# Mutating a minibinder against a DUF551 domain-containing protein

The target is a DUF551 domain-containing protein from Paramuribaculum intestinale.

Target sequence: MTSTPITPSLLTTASLHHAEAVFPDIIKAISEQPWPKVRQYIADAFIAGAQYALSHLWISVEDDLPESNTDCIIYTHDDMGSVKMFAWFDGENFHGEQDDEIYHPEFWIPLSNLMQSNPSNP

Starting binder: SEAYKRLQKLALELLDLGGELFEKKTSNAKELAEEAQENKEKEDGEDIVEKRAEKQRKEREKLEEEEEEKVEELQEAYEKWREERAERAR

In silico complex, binder last:
Amino acid sequence: MTSTPITPSLLTTASLHHAEAVFPDIIKAISEQPWPKVRQYIADAFIAGAQYALSHLWISVEDDLPESNTDCIIYTHDDMGSVKMFAWFDGENFHGEQDDEIYHPEFWIPLSNLMQSNPSNP
Amino acid sequence: SEAYKRLQKLALELLDLGGELFEKKTSNAKELAEEAQENKEKEDGEDIVEKRAEKQRKEREKLEEEEEEKVEELQEAYEKWREERAERAR
């Protein structure tokens, strides 16, 4: 096993697929509650979590790459374990911001995603 | 540089806080469903679950406020770092 599907600090498409897989069980549990207010509380909490996940996903390099000159944080592994660091994408490779070395990360997230003050409900 | 160090610290703290927020938000629904099931036959069951929901909401709001504060700080640090970077390129 090379990776876990969900971690506390790394939301990926796999994390979202797992949440979607359990969604029918949550909906069934909600429909079986005896109190309408409690049903609403459970629904609200779940929707808040799903909306947060959708706006904070780490992007797999297998799924997409950033535009050239995008400032981002990358998630990669080294001899010490997993590492998150600032990087930028030159159109071909990710460069570490501090050391300017080339990295081959598993995931990335653009800094712009972190700077939205409130994940919006359209 | 100090601008870069501050930017990095804020960004990494915000990522960790985001993971905590996700865990809290996703676990809240499950916890309420389980507690409602455990208390469905009790005379005060609805009140018990409502109090849990209110506690969860207050905890979420506190973390969301912390997140917004860090986002504002990150935006400021990012703008300063970009200005410093642009000046070096000239």

All structures and binding changes here are computational predictions, with nothing measured at the bench.

## G45D and E67A

With G45D and E67A in its second helix, the binder is predicted to bind more weakly. In the starting design, G45 only grazes target W35, while E67 lies against target Y52 and hydrogen-bonds to it. Alanine cannot make that bond, which may explain the loss, but the variant has no reliable pose to check and either mutation could be responsible. The starting design remains the current lead.

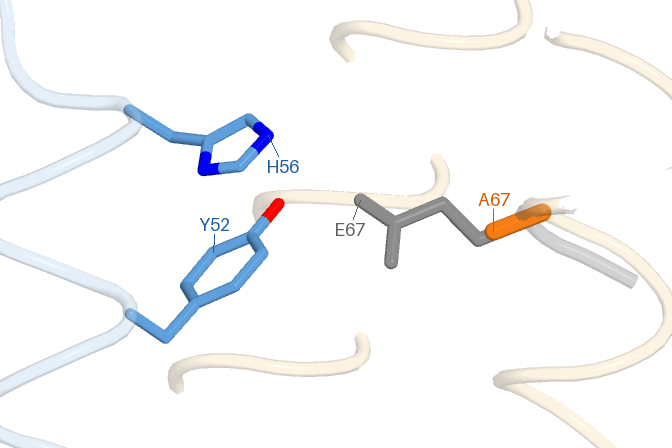
E67A beside target Y52 and H56, with the old side chain in gray, the new one in orange and target residues in blue. Here and below, any dashes link polar atoms that lie close in one sampled model; only those that persist from model to model count as bonds in the text.

## G18M and E67Y

Pairing G18M in helix 1 with E67Y leaves predicted binding about the same. Where glycine hardly reaches target Y52, M18 makes a backbone hydrogen bond with it and fits against target Y52, H56, I109 and L114. Position 67 trades target Y52 for a hydrogen bond to the backbone of target L114, which binder L74 no longer contacts. The gains and losses may cancel, and neither mutation is kept.

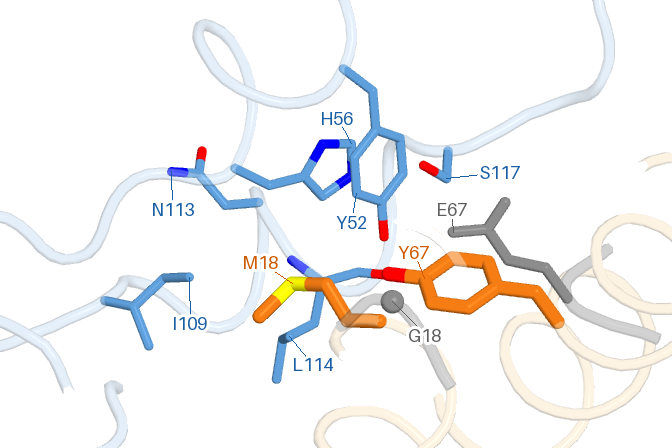
E67Y and G18M among target Y52, H56, I109 and L114.

## Y4F and A11L

Y4F and A11L, both in helix 1, make a far poorer predicted binder. In the current lead, Y4 rests on target F86, E97 and Q98, and A11 also meets F86. The variant cannot be placed with confidence. Leucine may be too large for the space alanine occupies, although losing the tyrosine hydroxyl could matter too.

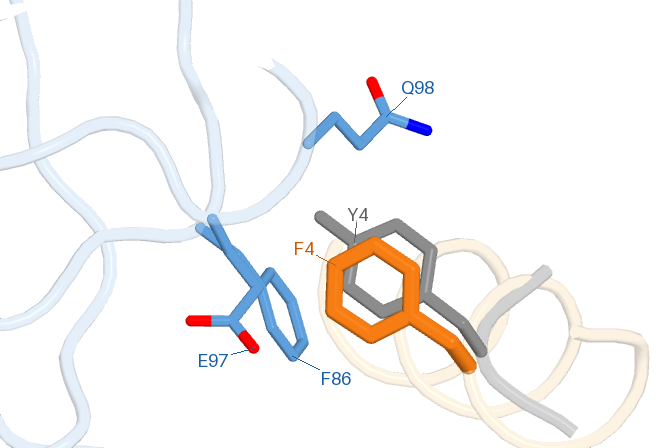
Y4F overlaid on the earlier design's pose, with target F86, E97 and Q98.

## L7V and L14V

The modelled interface improves when L7V and L14V shorten two side chains in helix 1. V7 keeps leucine's contact with target F86, and V14 keeps the one with target L114. Around them, binder Q8 gains a hydrogen bond to the backbone of target F86, A11 moves from target F86 to I73, and L15 picks up target I109. Binder F22 and E23 lose target Y52 and P8, respectively.

Smaller hydrophobic side chains may let the helix settle differently, though neither can be credited alone. This variant becomes the current lead.

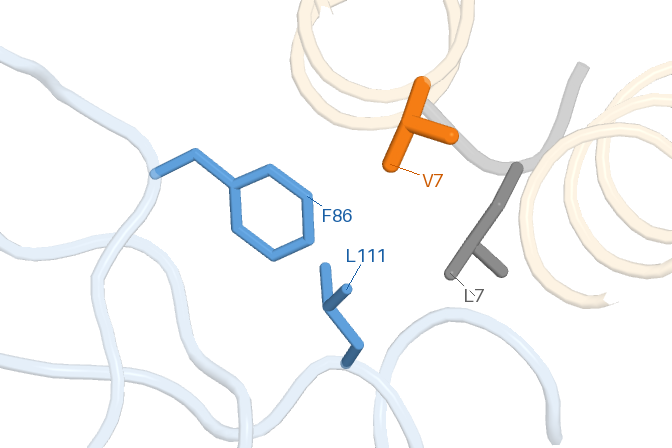
L7V next to target F86 and L111.

## Y4D and E46D

The variant carrying Y4D and E46D is predicted to bind much worse. No dependable pose shows what becomes of Y4's contacts, or of the contact between E46 in helix 2 and target W35. Aspartate at position 4 would remove a ring from target F86 and put negative charge near target E97, a plausible penalty. The shorter D46 might also fall short of the tryptophan.

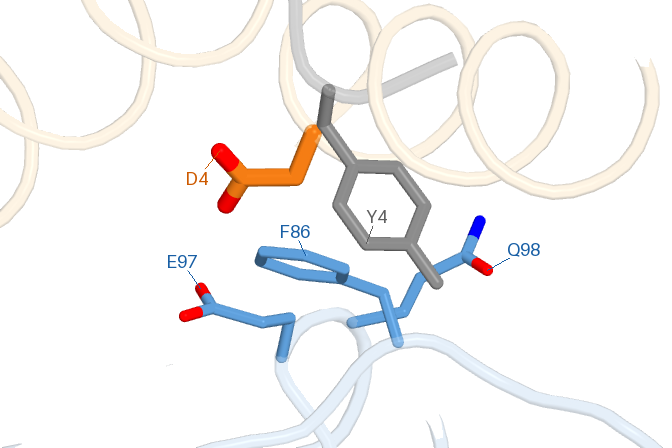
Y4D with target F86, E97 and Q98.

## D16M and E64T

D16M in helix 1 and E64T in helix 2 are predicted to weaken binding sharply. In the current lead, D16 only brushes target P8, and E64 is just as marginal at target P119 and S120. The variant's placement is uncertain, and such light contacts do not explain so large a loss.

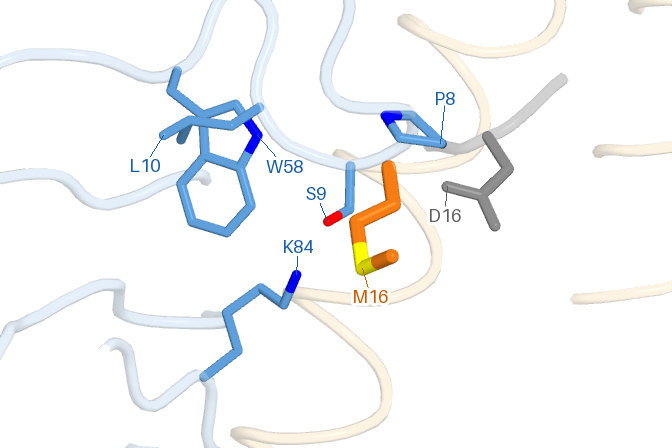
D16M superimposed on the earlier design's pose, near target P8, W58 and K84.

## E23Y and E68D

With E23Y in helix 1 and E68D in helix 2, the modelled interface deteriorates. Neither glutamate has a steady target partner, and D68 finds none, but Y23 reaches target I6. Binder F22 and T26 also gain target Y52 and G49, respectively. However, Q8 loses its hydrogen bond to the backbone of target F86 and L15 loses target I109, which may outweigh the additions.

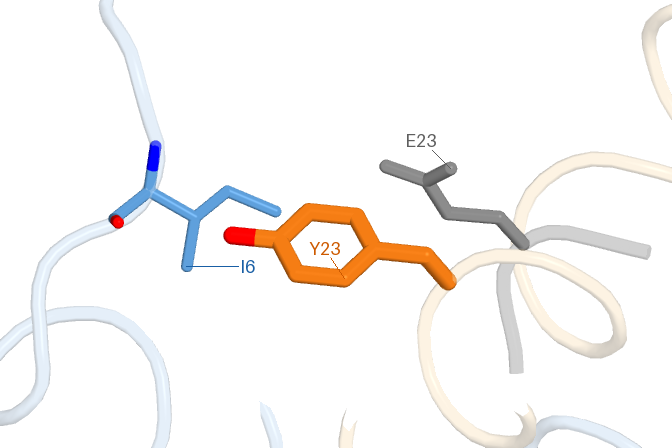
E23Y beside target I6.

## Y4L and A29K

Y4L and A29K, both in helix 1, make no real difference to predicted binding. L4 covers target F86, E97 and Q98 as tyrosine does, suggesting that an aromatic ring is not essential here. K29 keeps alanine's contact with target F46 and adds I42, presumably through the hydrocarbon part of its side chain. Binder L15 gains target I73 and E50 gains target K37, but the current lead stays as it is.

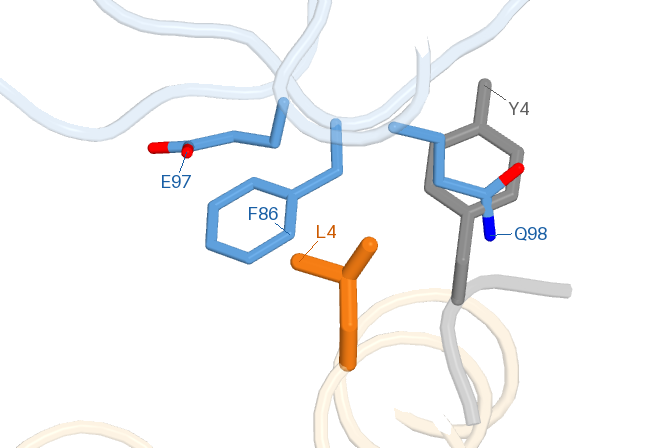
Y4L against target F86, E97 and Q98.

## A11F and E50K

Combining A11F with E50K in helix 2 gives a much poorer predicted binder. Beforehand, A11 sits against target I73 and E50 against target Y41; afterwards there is no trustworthy pose. Both variants that enlarge position 11 fare badly, which suggests a tight space. Each carries another mutation, though, and here the charge reversal could contribute.

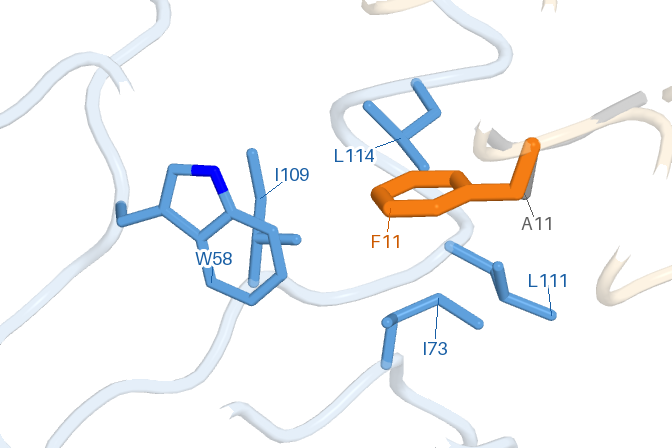
A11F laid onto the earlier design's pose, among target W58, I73, I109, L111 and L114.

## E67Y

On its own, E67Y is predicted to strengthen binding. Glutamate's hydrogen bond to target Y52 gives way to a tyrosine that lies against Y52 and hydrogen-bonds to target H56. Next door, binder E68 now touches target N118 and bonds to its backbone. A ring with a polar tip seems well suited to this aromatic, partly polar patch.

The same mutation brings no gain alongside G18M, perhaps because methionine occupies that patch, although that variant also lacks V7 and V14. E67Y joins the current lead.

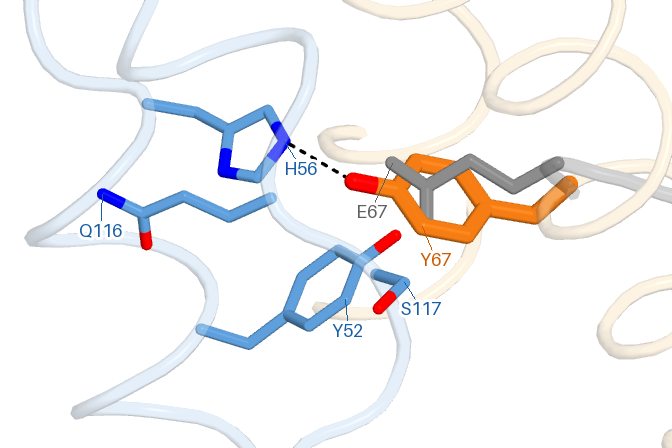
E67Y with target Y52, H56, Q116 and S117.

## Y67V and L74W

The modelled interface deteriorates badly with Y67V and L74W in helix 2. The variant has no convincing pose, so only the old contacts offer clues. Valine cannot reproduce Y67's hydrogen bond to target H56 and offers less surface to target Y52. Tryptophan may also crowd the spot where L74 meets target L114 and M115.

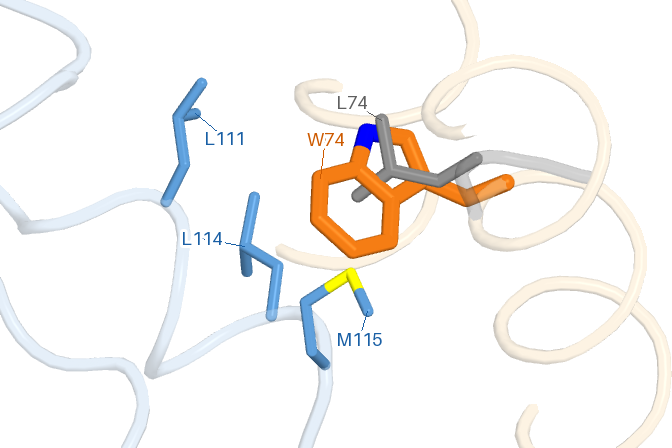
L74W near target L111, L114 and M115.

## K5L and Y67R

With K5L in helix 1 and Y67R, the binder is predicted to bind worse. K5 only skims target Q98, and L5 has no steady partner. R67 still hydrogen-bonds to target H56, lies against it and reaches the backbone of target Q116, but it gives up target Y52. Binder Y4 loses its hydrogen bond to target Q98, while Q8 loses target M85 and its bond to the F86 backbone. Losses at either site could account for the result.

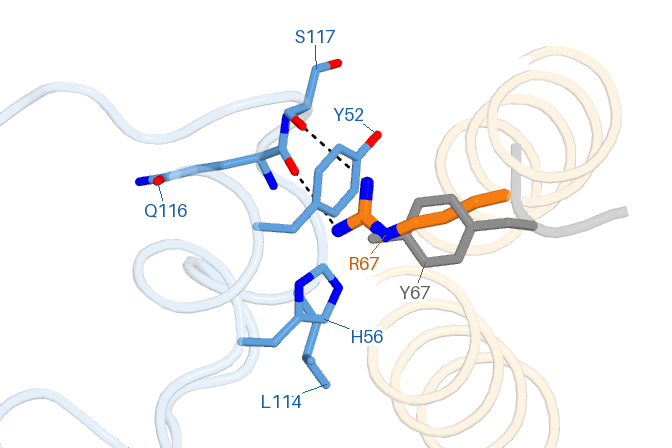
Y67R among target Y52, H56 and Q116.

## K25R and Y78W

K25R in helix 1 plus Y78W in helix 2 is predicted to weaken binding greatly. K25 makes only glancing contact with target A45 and G49, whereas Y78 hydrogen-bonds to target D71 and nestles among D71, F86, L111 and M115. Replacing that well-connected tyrosine with a bulkier ring lacking its hydroxyl is the likelier cause. Without a reliable pose, though, arginine cannot be ruled out.

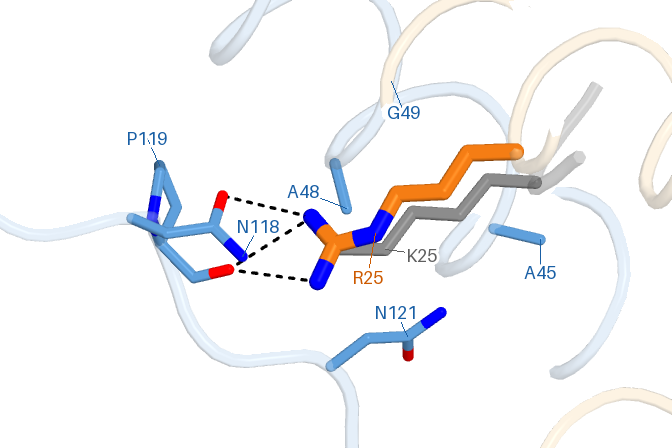
K25R near target A45, A48, G49 and N118.

## Y4T and V14F

Y4T together with V14F yields a poorer predicted binder. T4 touches target F86, E97 and Q98 but lacks tyrosine's hydrogen bond to Q98. F14 keeps target L114 and adds contact and a backbone hydrogen bond with target H56, while binder Y67 loses its own bond to that histidine. The larger residue at 14 may be competing with Y67, though its effect is not isolated.

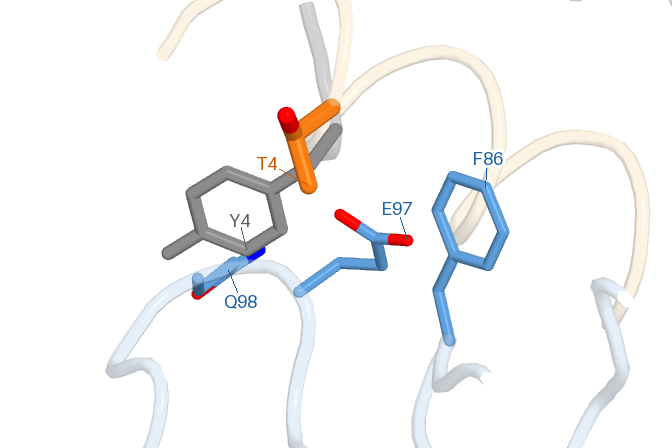
Y4T beside target F86, E97 and Q98.

## Y4R and K25G

The variant with Y4R and K25G is predicted to bind more tightly. R4 gives up the hydrogen bond to target Q98 but lies along target F86, E97 and Q98, bringing positive charge near the glutamate. G25, like the lysine, makes little contact around target A45 and G49. Elsewhere, binder E50 gains a hydrogen bond to target Y41 and R60 reaches target A45.

Either the charge match or the room freed at position 25 could be helping. Both mutations are carried forward.

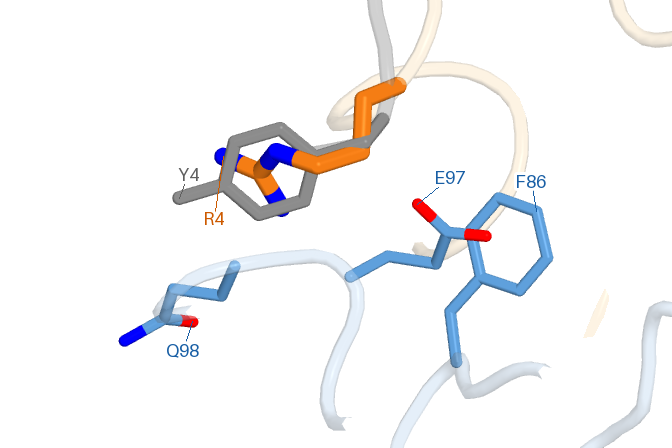
Y4R alongside target F86, E97 and Q98.

## K5R and W81V

K5R and W81V produce a better predicted binder. R5 reaches target Q98, where lysine has no steady contact, while V81 in helix 2 gives up tryptophan's contacts with target D71, F86 and E97. Binder R4 leaves target Q98 and forms a salt bridge with E97, Q8 hydrogen-bonds to target Q98, and V7 gains target L111.

Removing the large ring may open target E97 to R4, but the mutations are not tested separately. Both enter the current lead.

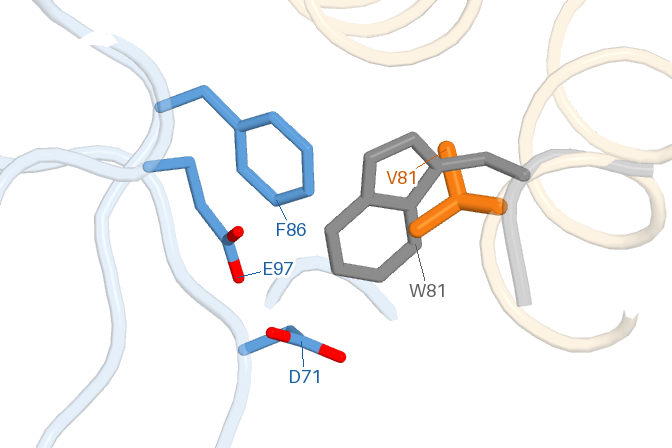
W81V with target D71, F86 and E97.

## E50L

Predicted binding is essentially unchanged by E50L. Leucine loses the hydrogen bond to target Y41 but stays against the ring and adds target K37 and V38. Binder E54 now supplies a hydrogen bond to that tyrosine and binder R57 leans on it, which may compensate. The current lead keeps E50.

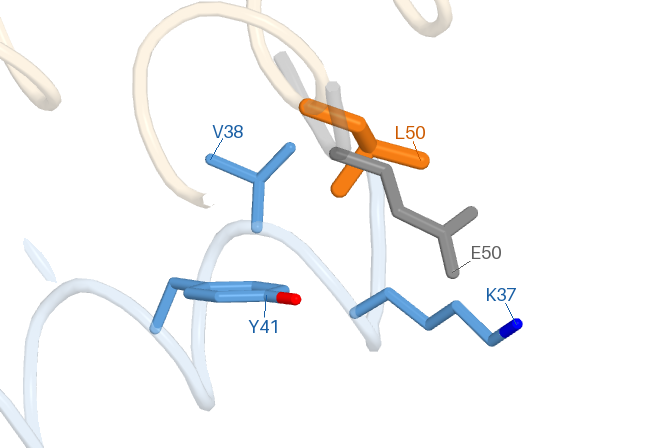
E50L against target K37, V38 and Y41.

## R60F and E68Q

With R60F and E68Q in helix 2, the binder is predicted to bind about as well as the current lead. F60 extends arginine's contact with target A48 to G49 and Y52, and binder E64 gains a hydrogen bond to target Y52. Q68 touches target S117 but loses the bond to the backbone of target N118. The trade appears even, and neither mutation is kept.

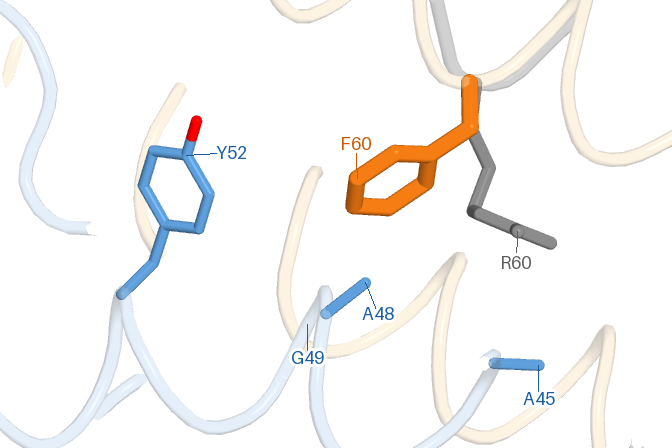
R60F near target A45, A48, G49 and Y52.

## The final design

The best design overall carries Y4R, K5R, L7V, L14V, K25G, E67Y and W81V. It is predicted to bind far better than the starting design, with a confidently modelled interface.

Final binder: SEARRRVQKLALEVLDLGGELFEKGTSNAKELAEEAQENKEKEDGEDIVEKRAEKQRKEREKLEEEYEEKVEELQEAYEKVREERAERAR

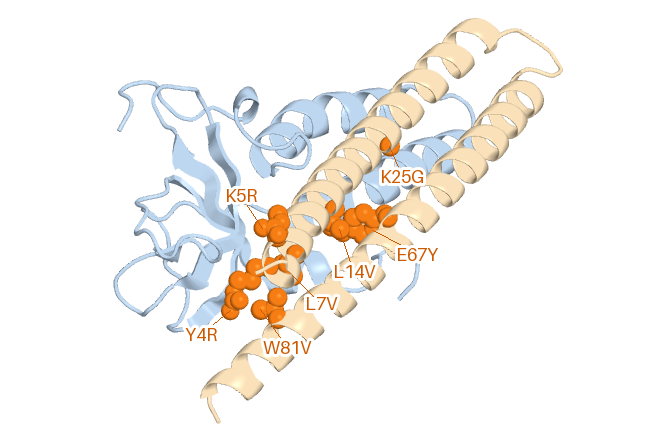
The whole final complex, with the target in pale blue, the binder in pale orange and side chains that differ from the start as orange spheres.

## What this target wants from a binder

The predictions favor two helices presenting a long hydrophobic face. On binder helix 1, modest side chains suit V7, A11 and V14, which with L15 cover target W58, I73, F86, L111 and L114. Binder L21, F22, A29 and L32 continue that face along the target helix running through Y41 to A53. On helix 2, V71 and L74 meet target M115.

Polar contacts frame this surface. The favored arrangement has binder R4 and R85 pairing with target E97, R5 beside target Q98, and Q8 bonding to the backbone of target F86. Tyrosine offers both a ring and a hydrogen bond at binder position 78, by target D71, and at 67, by target Y52 and H56. E67Y is the only predicted gain traced to a single mutation. Binder position 50 accepts either glutamate or leucine against target Y41.

The predictions argue against extra bulk at binder positions 11, 14, 74 and 78, aspartate at 4, and alanine, valine or arginine at 67, although all these warnings come from paired mutations. Added contacts alone often bring no predicted gain, while several of the better predicted binders shrink a side chain as other residues gain hydrogen bonds or a salt bridge.